# Fitting a nanobody to an acidic face of a DUF4352 protein

A surface rich in aspartate and glutamate is awkward to bind, because carboxylates are costly to pull out of water unless they get a new partner. This site on a DUF4352 domain-containing protein from Corynebacterium mixed such acidic loops with exposed prolines, aliphatic side chains and aromatic rings, so a binder had to accommodate charged and greasy chemistry side by side.

The target sequence: MKKLLPILAIPLALTACSNDAEPDNTPSTEAKASETTSAAPTESAEEEREIGEELQLGSNASDDVTFKVTDITLGEECKYGTHNYADQPYDLEGAQYLQITAEVDAKKVASDGGKDSVQLEDPEFSDEDGYTQPALPAVDCRDADDGHETWTTTINNGEKKRIYGAYEVPQGLKQITIDRYTFNLEGK

The starting nanobody (VHH): QGQLVESGGGLVQPGGSLRLSCADAGDDFSSYSLAWYRQAPGKERELVARINKKGFTAQADFVKGRFTISRDNAKSTLYLQMNSLKPEDTAMYYCAREHPQGSLSVDVYWGQGTRVTVSA

Predicted structure:
Amino acid sequence: MKKLLPILAIPLALTACSNDAEPDNTPSTEAKASETTSAAPTESAEEEREIGEELQLGSNASDDVTFKVTDITLGEECKYGTHNYADQPYDLEGAQYLQITAEVDAKKVASDGGKDSVQLEDPEFSDEDGYTQPALPAVDCRDADDGHETWTTTINNGEKKRIYGAYEVPQGLKQITIDRYTFNLEGK
Amino acid sequence: QGQLVESGGGLVQPGGSLRLSCADAGDDFSSYSLAWYRQAPGKERELVARINKKGFTAQADFVKGRFTISRDNAKSTLYLQMNSLKPEDTAMYYCAREHPQGSLSVDVYWGQGTRVTVSA
């Protein structure tokens, strides 16, 4: 019985689309049959996205929904503090917190088929054996108190929200996948 | 191949209490983190509380200290003591077995759930 959702790494083949066959007006007929240029764009890691980059949320062409990751941090301290409901601090057992902020702008959510809102799902990562794993929610981190809402909050048509999520992830993790986009964690 | 079986749900008045149990027939109970999740109709499943294999606990902020998660490794059983119940606590409650992050692959196994209804 499995409840894990697979992460889809979509390989993009960059062929001919570099338009190298169509030299600009500056001359050059170095357009040597650009088909020899091709083609070995196989690095899904080369498709890493940047903090601050505006990205399409979901894949429905009728939607106009974007999001922007504004911060990613790794560490052992919750950004907004920890809950004081337990007798003693929660032990991460060698994990660390992954904490993410983002902005989501749902300018148009297509209302066909009973869909009138969107949400981000929890982030995912590949483990050291290559299996897709969910980042587990960090239950002991407090909710944000500066207007950021919960990461998985429902975002209705026409809404714009700031969101925060905290997750437990392994030490040494180098990438995280948000929606379908991969972000580099080195240096974070 | 362990199965998680929740029990102890039912109908209770606001302010009342219930104790949920989750029995695990597997051999590896003590090596997992364990959690309670809940899902109300039309809402996303949400984490309620977690207890790790060393017995450290945490609970979600919306619980506000009303629930206590505990485990008995000798009986392979997870518990959730729910006090001061409110109508918004009405949901299906699920136990989950979670591998600690940073060890091996993470597997989250769910039980079938037990229903809690809080109404006058």
């Amino acid at each position: 019985m499995k409840k894990l959702l697979p992460i889809l790494a979509i390989p993009l083949a960059l062929t001919a689309c570099s338009n190298d066959a169509e030299p600009d007006n500056t001359p050059s007929t170095e357009a040597k049959a650009s088909e020899t240029t091709s083609a070995a764009p196989t690095e899904s890691a080369e498709e890493e996205r940047e903090i601050g980059e505006e990205l399409q949320l979901g894949s429905n062409a009728s939607d106009d929904v974007t999001f922007k990751v504004t911060d990613i941090t790794l560490g052992e301290e919750c950004k907004y503090g920890t809950h004081n409901y337990a007798d003693q601090p929660y032990d991460l057992e060698g994990a660390q917190y992954l904490q993410i902020t983002a902005e989501v702008d749902a300018k148009k959510v297509a209302s066909d088929g009973g869909k009138d809102s969107v949400q981000l799902e929890d982030p995912e990562f590949s483990d050291e054996d290559g299996y897709t794993q969910p980042a587990l929610p960090a239950v002991d981190c407090r909710d944000a108190d500066d207007g950021h809402e919960t990461w998985t909050t429902t975002i209705n048509n026409g809404e714009k929200k700031r969101i925060y999520g905290a997750y437990e992830v392994p030490q040494g993790l180098k990438q995280i996948t948000i929606d379908r986009y991969t972000f580099n964690l080195e240096g974070k | 191949q362990g199965q998680l079986v929740e029990s102890g749900g039912g109908l209770v008045q606001p302010g009342g209490s219930l104790r949920l149990s989750c029995a695990d027939a597997g051999d590896d109970f003590s090596s997992y983190s364990l959690a309670w999740y809940r899902q109300a109709p039309g809402k996303e499943r949400e984490l309620v509380a977690r207890i790790n294999k060393k017995g450290f606990t945490a609970q979600a902020d919306f619980v506000k200290g009303r629930f206590t998660i505990s485990r008995d490794n000798a009986k392979s059983t997870l518990y959730l003591q729910m006090n001061s119940l409110k109508p918004e606590d009405t949901a299906m409650y699920y136990c989950a077995r979670e591998h600690p992050q940073g060890s091996l692959s993470v597997d989250v196994y769910w039980g079938q759930g037990t229903r809690v209804t809080v109404s006058a």

All structures and binding effects described here were computed, not observed in an experiment. Residues are numbered sequentially along each chain, without an antibody numbering scheme.

At the start, the binder's CDR2 loop lay against target Tyr90 and Asp91, with binder Arg50 forming a salt bridge to target Glu168. CDR3 sat near target Gln133 and Leu136. Each design was made from the best one so far, called the baseline.

## 1. S103R

Binder Ser103, in CDR3, only grazed target Glu128. The prediction was that S103R weakened binding, so the baseline stayed.

The model could not place this design reliably, leaving no contacts to explain the loss. Putting a positive charge near an acidic loop was apparently not enough by itself.

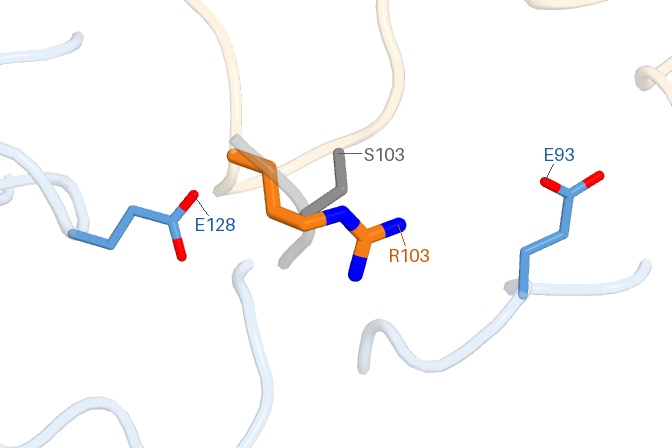
S103R is shown near target Glu93 and Glu128, with the old side chain in gray, the new one in orange and target residues in blue. Dashes in these pictures mark polar contacts in a single prediction; the description keeps to bonds found in a majority of the models.

## 2. F56W and S103T

Binder Phe56, in CDR2, rested on target Gln88, Tyr90 and Asp91, while Ser103 brushed target Glu128. In the F56W and S103T design, the modelled bond with the target was far weaker than in the baseline.

No trustworthy pose emerged. Tryptophan may have been too bulky for this target loop, though its effect could not be separated from threonine's.

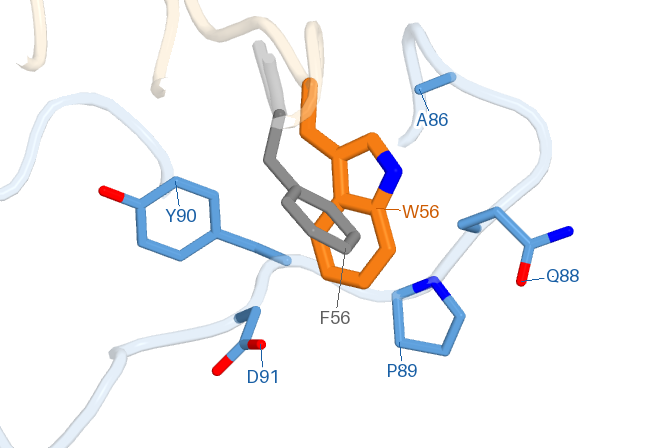
F56W is shown with target Ala86, Gln88, Pro89, Tyr90 and Asp91.

## 3. Q101G and V106A

In CDR3, Gln101 lay against target Leu136, Glu168 and Val169, and Val106 met target Gln133 through packing and a backbone hydrogen bond. Computationally, the binder carrying Q101G and V106A bound much less favorably than the baseline.

Its position on the target was uncertain. Both swaps removed packing surface, and glycine may also have made the loop floppier.

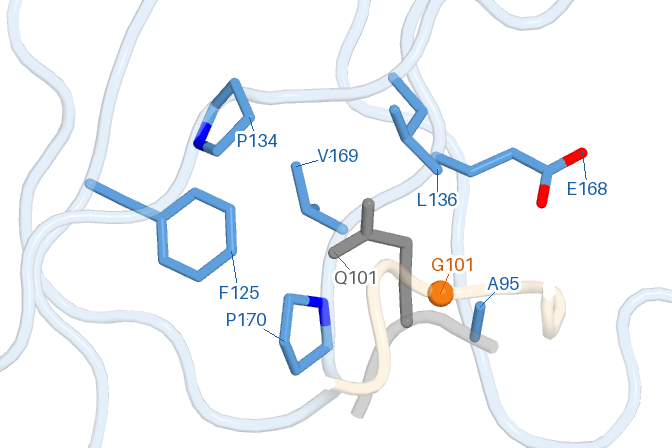
Q101G is shown with target residues including Leu136, Glu168 and Val169.

## 4. A58L and G102M

Binder Ala58, in CDR2, nestled against target Tyr90, Val139 and Asp140, while Gly102 in CDR3 just reached target Pro170. Relative to the baseline, A58L with G102M made the predicted interaction weaker.

The complex could not be modelled with confidence. Leucine may have crowded a space suited to a methyl group, or CDR3 may have needed glycine's backbone freedom.

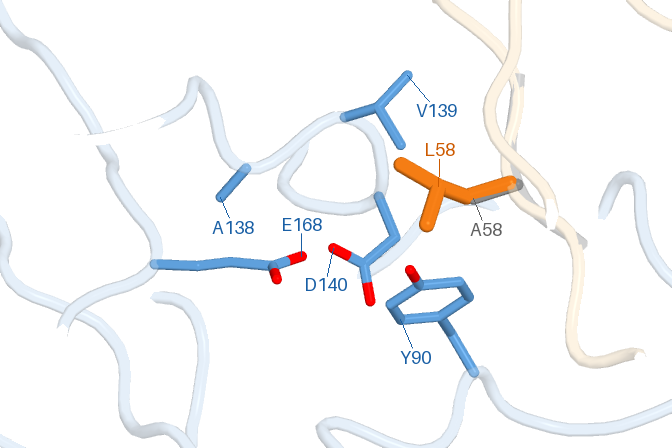
A58L, laid onto the earlier design's pose, is shown with target Tyr90, Val139 and Asp140.

## 5. F56S and S103R

This design paired F56S, at the ring lying on target Gln88, Tyr90 and Asp91, with S103R, at the edge of target Glu128. The computed effect was a tighter hold, and this became the baseline.

Ser56 kept contact with target Tyr90 and Asp91 and hydrogen-bonded to the Asp91 backbone. Arg103 leaned on target Glu128 and formed a salt bridge with Asp129, although binder Val106 lost its packing against target Gln133.

Only F56S distinguished this from design 1, so serine was preferable to phenylalanine when Arg103 was present. Perhaps its hydrogen bond settled the binder into a pose where arginine could use its charge.

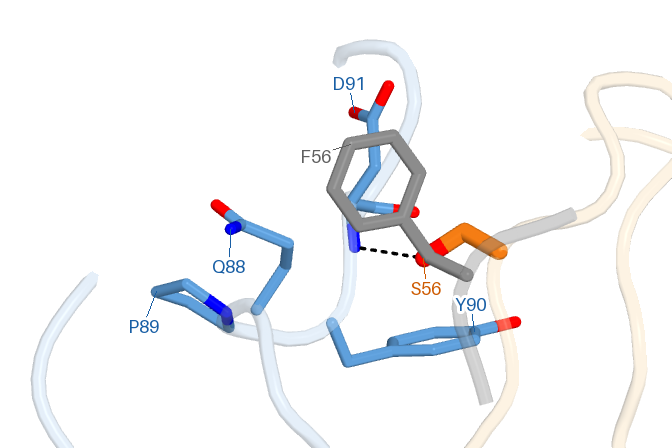
F56S is shown with target Gln88, Pro89, Tyr90 and Asp91.

## 6. T57N

Binder Thr57, in CDR2, made only glancing contact with target Ala86 and Tyr90. The verdict on T57N was that it was expected to bind better, and it joined F56S and S103R in the baseline.

Asn57 touched the same residues just as lightly. Meanwhile, binder Ser56 lost contact with target Tyr90, and Val106 lost its backbone hydrogen bond to target Gln133. The contacts did not explain the gain.

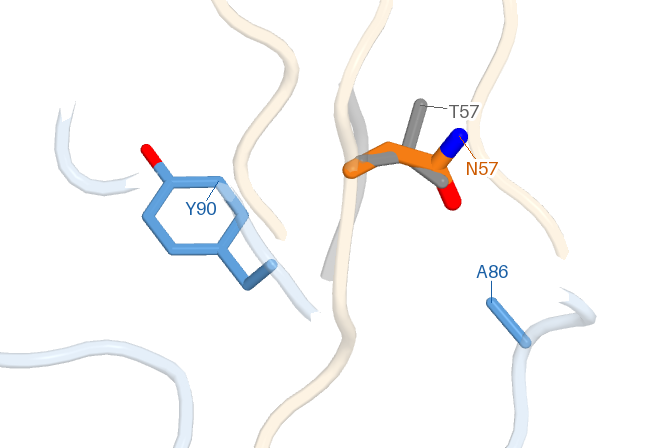
T57N is shown with target Ala86 and Tyr90.

## 7. E98Y and Q101F

In this baseline's CDR3, Glu98 rested on target Leu136 and Gln101 on target Pro170. In the model, E98Y and Q101F greatly weakened binding, and neither was kept.

Tyr98 still met Leu136, but Phe101 merely skimmed target Ala95. Binder Arg50 lost its hydrogen bond to the target Pro137 backbone, and both Arg50 and Ala58 left target Val139, with Ala58 picking up Asp140. The two rings may have disturbed the seating of CDR2 from a distance.

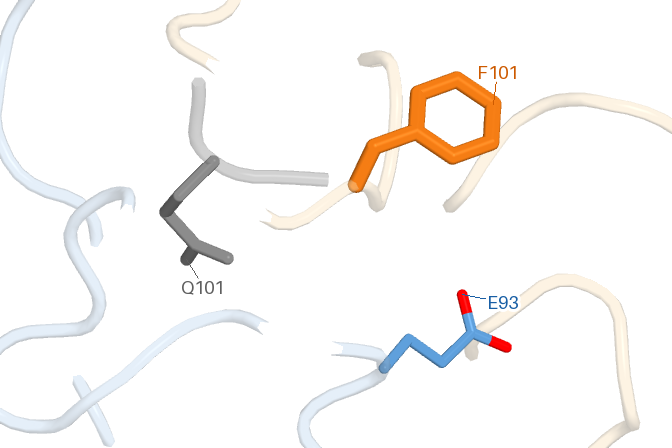
Q101F is shown with target Glu93, the old binder laid onto the new pose.

## 8. H99R and P100I

Neither His99 nor Pro100, both in CDR3, touched the target consistently. With H99R and P100I, the predicted bond was stronger than in the baseline, and both swaps were carried forward.

Ile100 settled against target Leu136, Glu168 and Pro170, while Arg99 found no lasting partner. Binder Arg103 gained packing and a backbone-to-backbone hydrogen bond with target Glu128, and Lys53 regained contact with target Glu93. Isoleucine covering a largely nonpolar patch was the likeliest explanation, but neither swap was tested alone, and the added positive charge could also have helped.

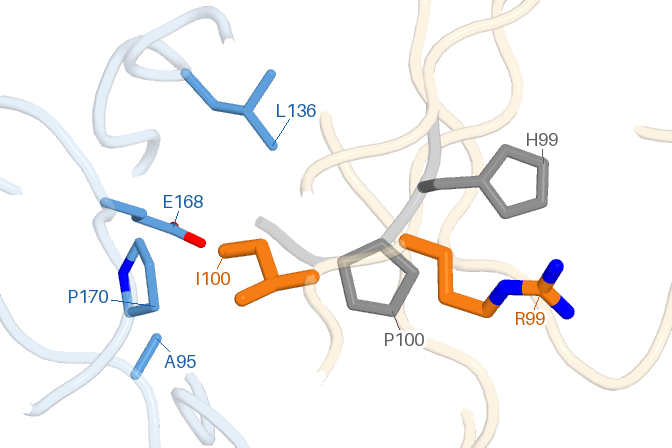
P100I and H99R are shown with target Ala95, Leu136, Glu168 and Pro170.

## 9. S56V and I100W

Binder Ser56 hydrogen-bonded to the target Asp91 backbone, and Ile100 covered target Leu136, Glu168 and Pro170. By computation, the binder carrying S56V and I100W compared very unfavorably with the baseline.

There was no dependable pose to inspect. Valine lacks serine's hydroxyl and tryptophan is much larger than isoleucine, so a lost hydrogen bond, crowding or both could have been responsible.

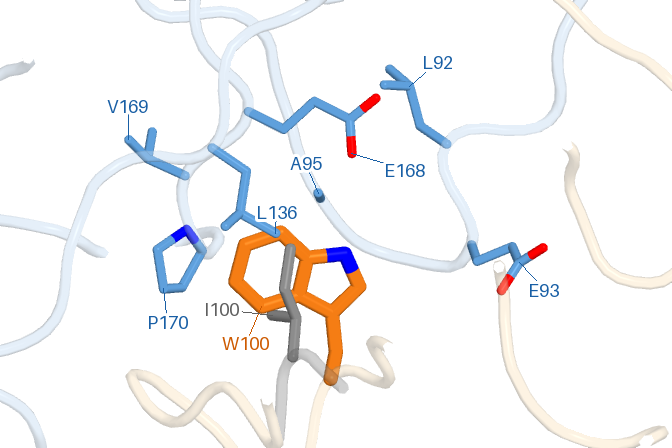
I100W is shown with target residues including Leu136, Glu168 and Pro170.

## 10. Q59Y and D107I

Binder Gln59, in CDR2, lay on target Tyr85 and made a backbone hydrogen bond to His83. Asp107, in CDR3, had no stable target contact. Against the baseline, Q59Y with D107I made the modelled interaction far weaker.

Tyr59 stayed on Tyr85 but lost the hydrogen bond. New polar links, from binder Asn52 to target Glu93 and binder Lys54 to target Asp91, did not compensate. The His83 bond may have been an important anchor, though Ile107 could have affected CDR3 indirectly.

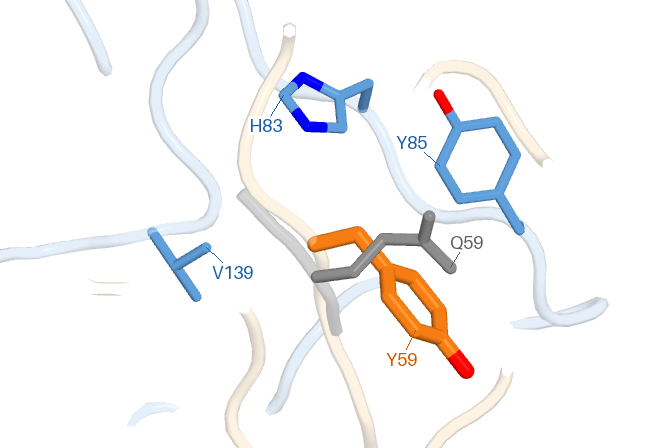
Q59Y is shown with target His83, Tyr85 and Val139.

## 11. R103T and V106Y

The swaps here were R103T and V106Y. Binder Arg103 had salt bridges to target Glu128 and Asp129, while Val106 now sat against target Phe125, Gln133, Pro134 and Leu136, its backbone bond to Gln133 restored. The predicted effect was a looser hold.

Thr103 made no steady contact. Tyr106 traded target Pro134 for Pro170, while binder Ile100 lost both Pro170 and Glu168. The missing salt bridges probably mattered, and tyrosine may have competed with Ile100 for space.

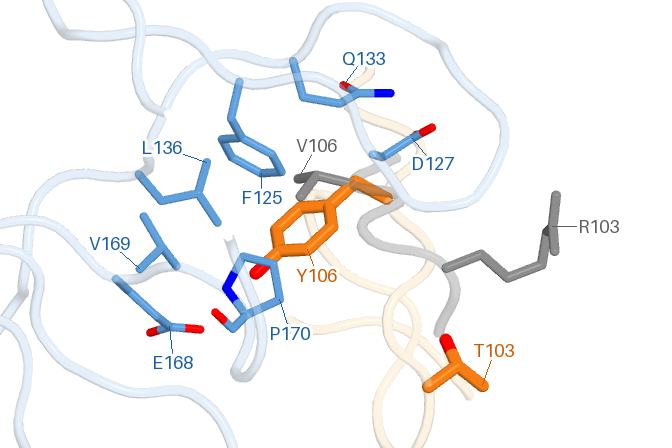
V106Y and R103T are shown with target residues including Phe125, Gln133, Leu136 and Pro170.

## 12. K53I

Binder Lys53, in CDR2, leaned on target Glu93. The upshot for K53I was about the same predicted binding, so the baseline kept its lysine.

Ile53 hardly reached Glu93, but binder Asn52 gained a hydrogen bond to it. The lysine had formed no salt bridge there, which may be why it was replaceable.

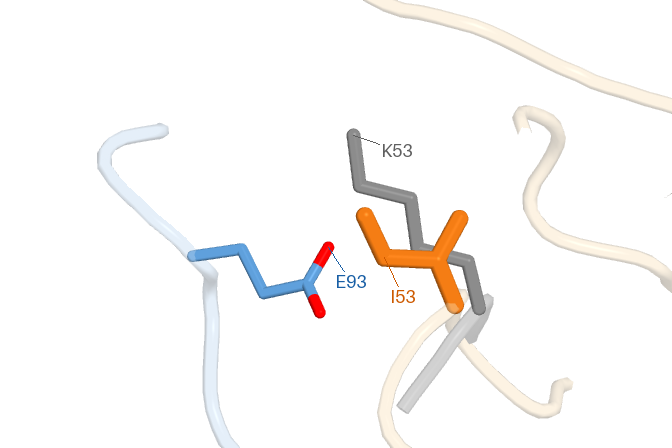
K53I is shown with target Glu93.

## 13. E98V and R103Y

Binder Glu98 touched target Leu136, and Arg103 engaged target Glu128 and Asp129. According to the prediction, E98V and R103Y sharply weakened binding.

Val98 remained on Leu136, but Tyr103 only brushed Glu128, and the binder shifted. Its framework residues Tyr37 and Leu47 came off target Pro137, and Gln59 lost its bond to target His83. Removing the charge pairing may have helped unseat it, though Val98 could have shared the blame.

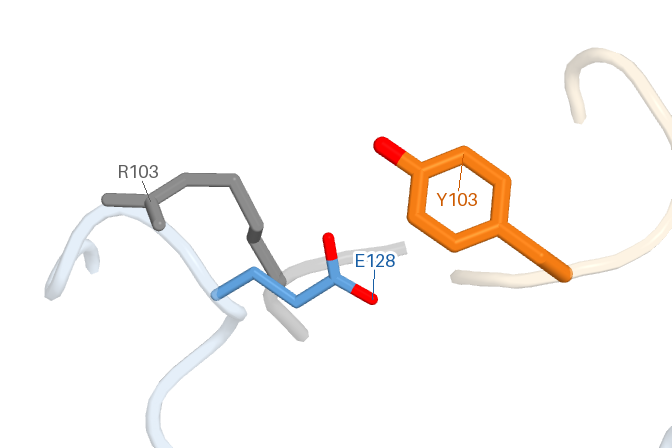
R103Y is shown with target Glu128, the old binder laid onto the new pose.

## 14. Q59Y and R103T

Binder Gln59 contacted target His83 and Tyr85, while Arg103 paired with target Glu128 and Asp129. In the Q59Y and R103T design, the computed bond was much weaker than in the baseline.

Thr103 kept the backbone bond to Glu128 and added another hydrogen bond to it, but could form no salt bridges. Tyr59 again lost the His83 bond, and contacts gained elsewhere in CDR2 did not rescue it. The echo of design 10 cast suspicion on tyrosine here, without isolating it.

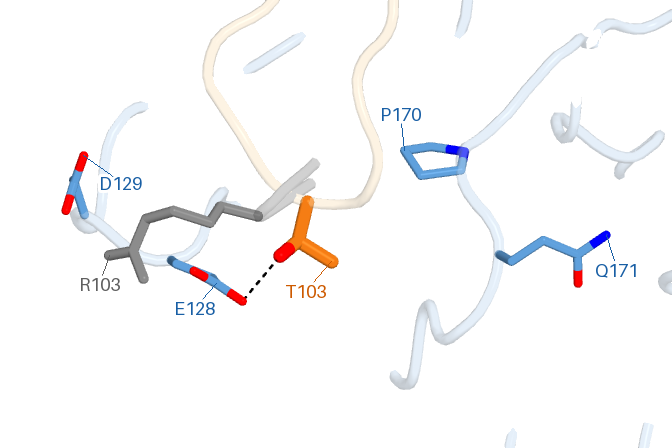
R103T is shown with target Glu128, Asp129, Pro170 and Gln171.

## 15. E98I and V106I

Binder Glu98 and Val106 both touched target Leu136, with valine also meeting Phe125, Gln133 and Pro134. Computationally, the binder carrying E98I and V106I bound far less favorably than the baseline.

Ile98 held on to Leu136, but Ile106 retained only Phe125 and the backbone bond to Gln133. Binder Tyr37, Arg50 and Lys53 lost their packing against target Pro137, Tyr90 and Glu93, respectively. Shape seemed to matter more here than added hydrophobicity.

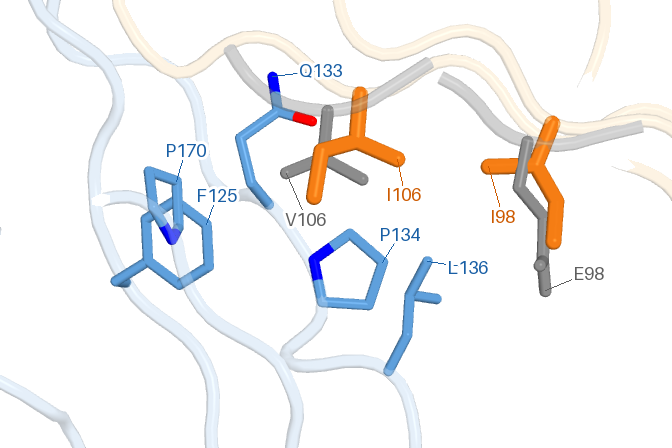
V106I and E98I are shown with target Phe125, Gln133, Pro134, Leu136 and Pro170.

## 16. R103T and V106I

Binder Arg103 bridged target Glu128 and Asp129, and Val106 lay along the target strand at Gln133 and Pro134. Relative to the baseline, R103T with V106I was predicted to make the interaction weaker.

Thr103 scarcely touched Glu128. Ile106 met target Phe125 and Leu136 but lost Gln133 and Pro134, and binder Lys53 left target Glu93. Alongside the lost charge, even one extra carbon at position 106 may have spoiled the fit.

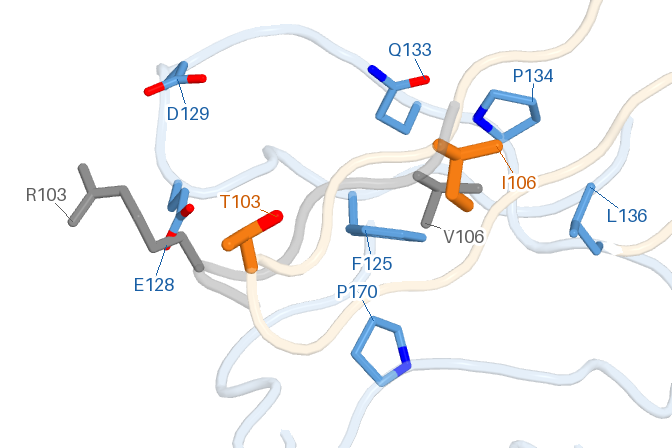
V106I and R103T are shown with target residues including Phe125, Glu128, Asp129 and Gln133.

## 17. N52F and V106F

This design combined N52F and V106F. Binder Asn52, in CDR2, hydrogen-bonded to the target Asp91 backbone and touched Glu93, while Val106 fitted against target Phe125, Gln133, Pro134 and Leu136. The modelled effect was a far looser hold.

No reliable pose was found. Phenylalanine could not supply asparagine's side-chain hydrogen bond, and either ring may have been too large.

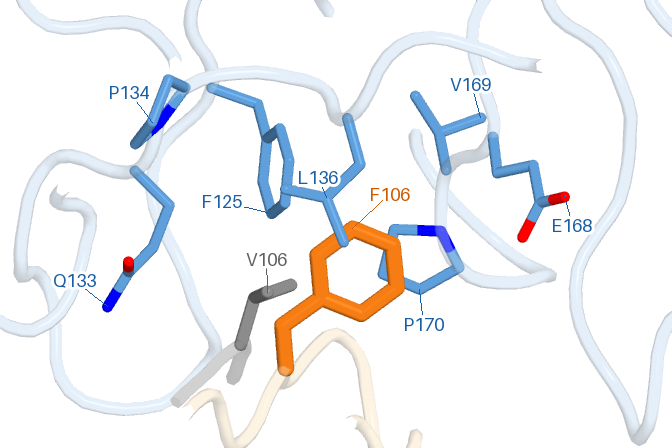
V106F is shown with target residues including Phe125, Gln133, Pro134 and Leu136.

## What this target wants from a binder

The best overall was design 8, carrying F56S, T57N, H99R, P100I and S103R. It was predicted to bind far better than the start, with a confidently modelled interface.

Its sequence: QGQLVESGGGLVQPGGSLRLSCADAGDDFSSYSLAWYRQAPGKERELVARINKKGSNAQADFVKGRFTISRDNAKSTLYLQMNSLKPEDTAMYYCARERIQGRLSVDVYWGQGTRVTVSA

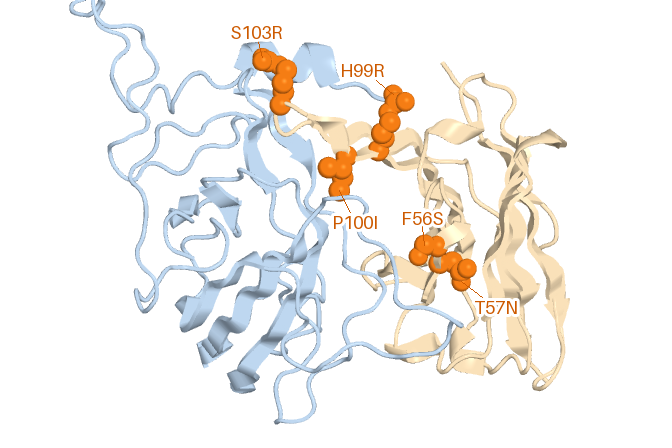
The whole final complex is shown with the target in pale blue, the binder in pale orange and the side chains that differ from the start as orange spheres.

The predictions favored nonpolar cover over the target's greasy residues. Binder Tyr37 and Leu47 lay on target Pro137, Ala58 on Tyr90 and Val139, and Ile100, Leu104 and Val106 across the patch around target Phe125, Leu136 and Pro170. Modest sizes fared best: alanine at 58, isoleucine at 100 and valine at 106.

Around that core, they favored well-placed polar groups. Binder Arg50 paired with target Glu168, and Arg103 with Glu128 and Asp129, although Arg103 without Ser56 was a setback. Small hydrogen-bonding side chains at binder positions 52 and 56 suited the target Asp91 backbone, while Gln59 and Asp61 held target His83 and Tyr85. Asparagine was preferred at 57 for unclear reasons, and position 53 tolerated losing its charge.

The predictions argued against adding bulk or hydrophobicity indiscriminately. Every design that introduced an aromatic side chain fared worse, as did every one that replaced binder Glu98, Arg103 or Val106. All of those swaps came in pairs, so the overall pattern is firmer than the case against any one of them.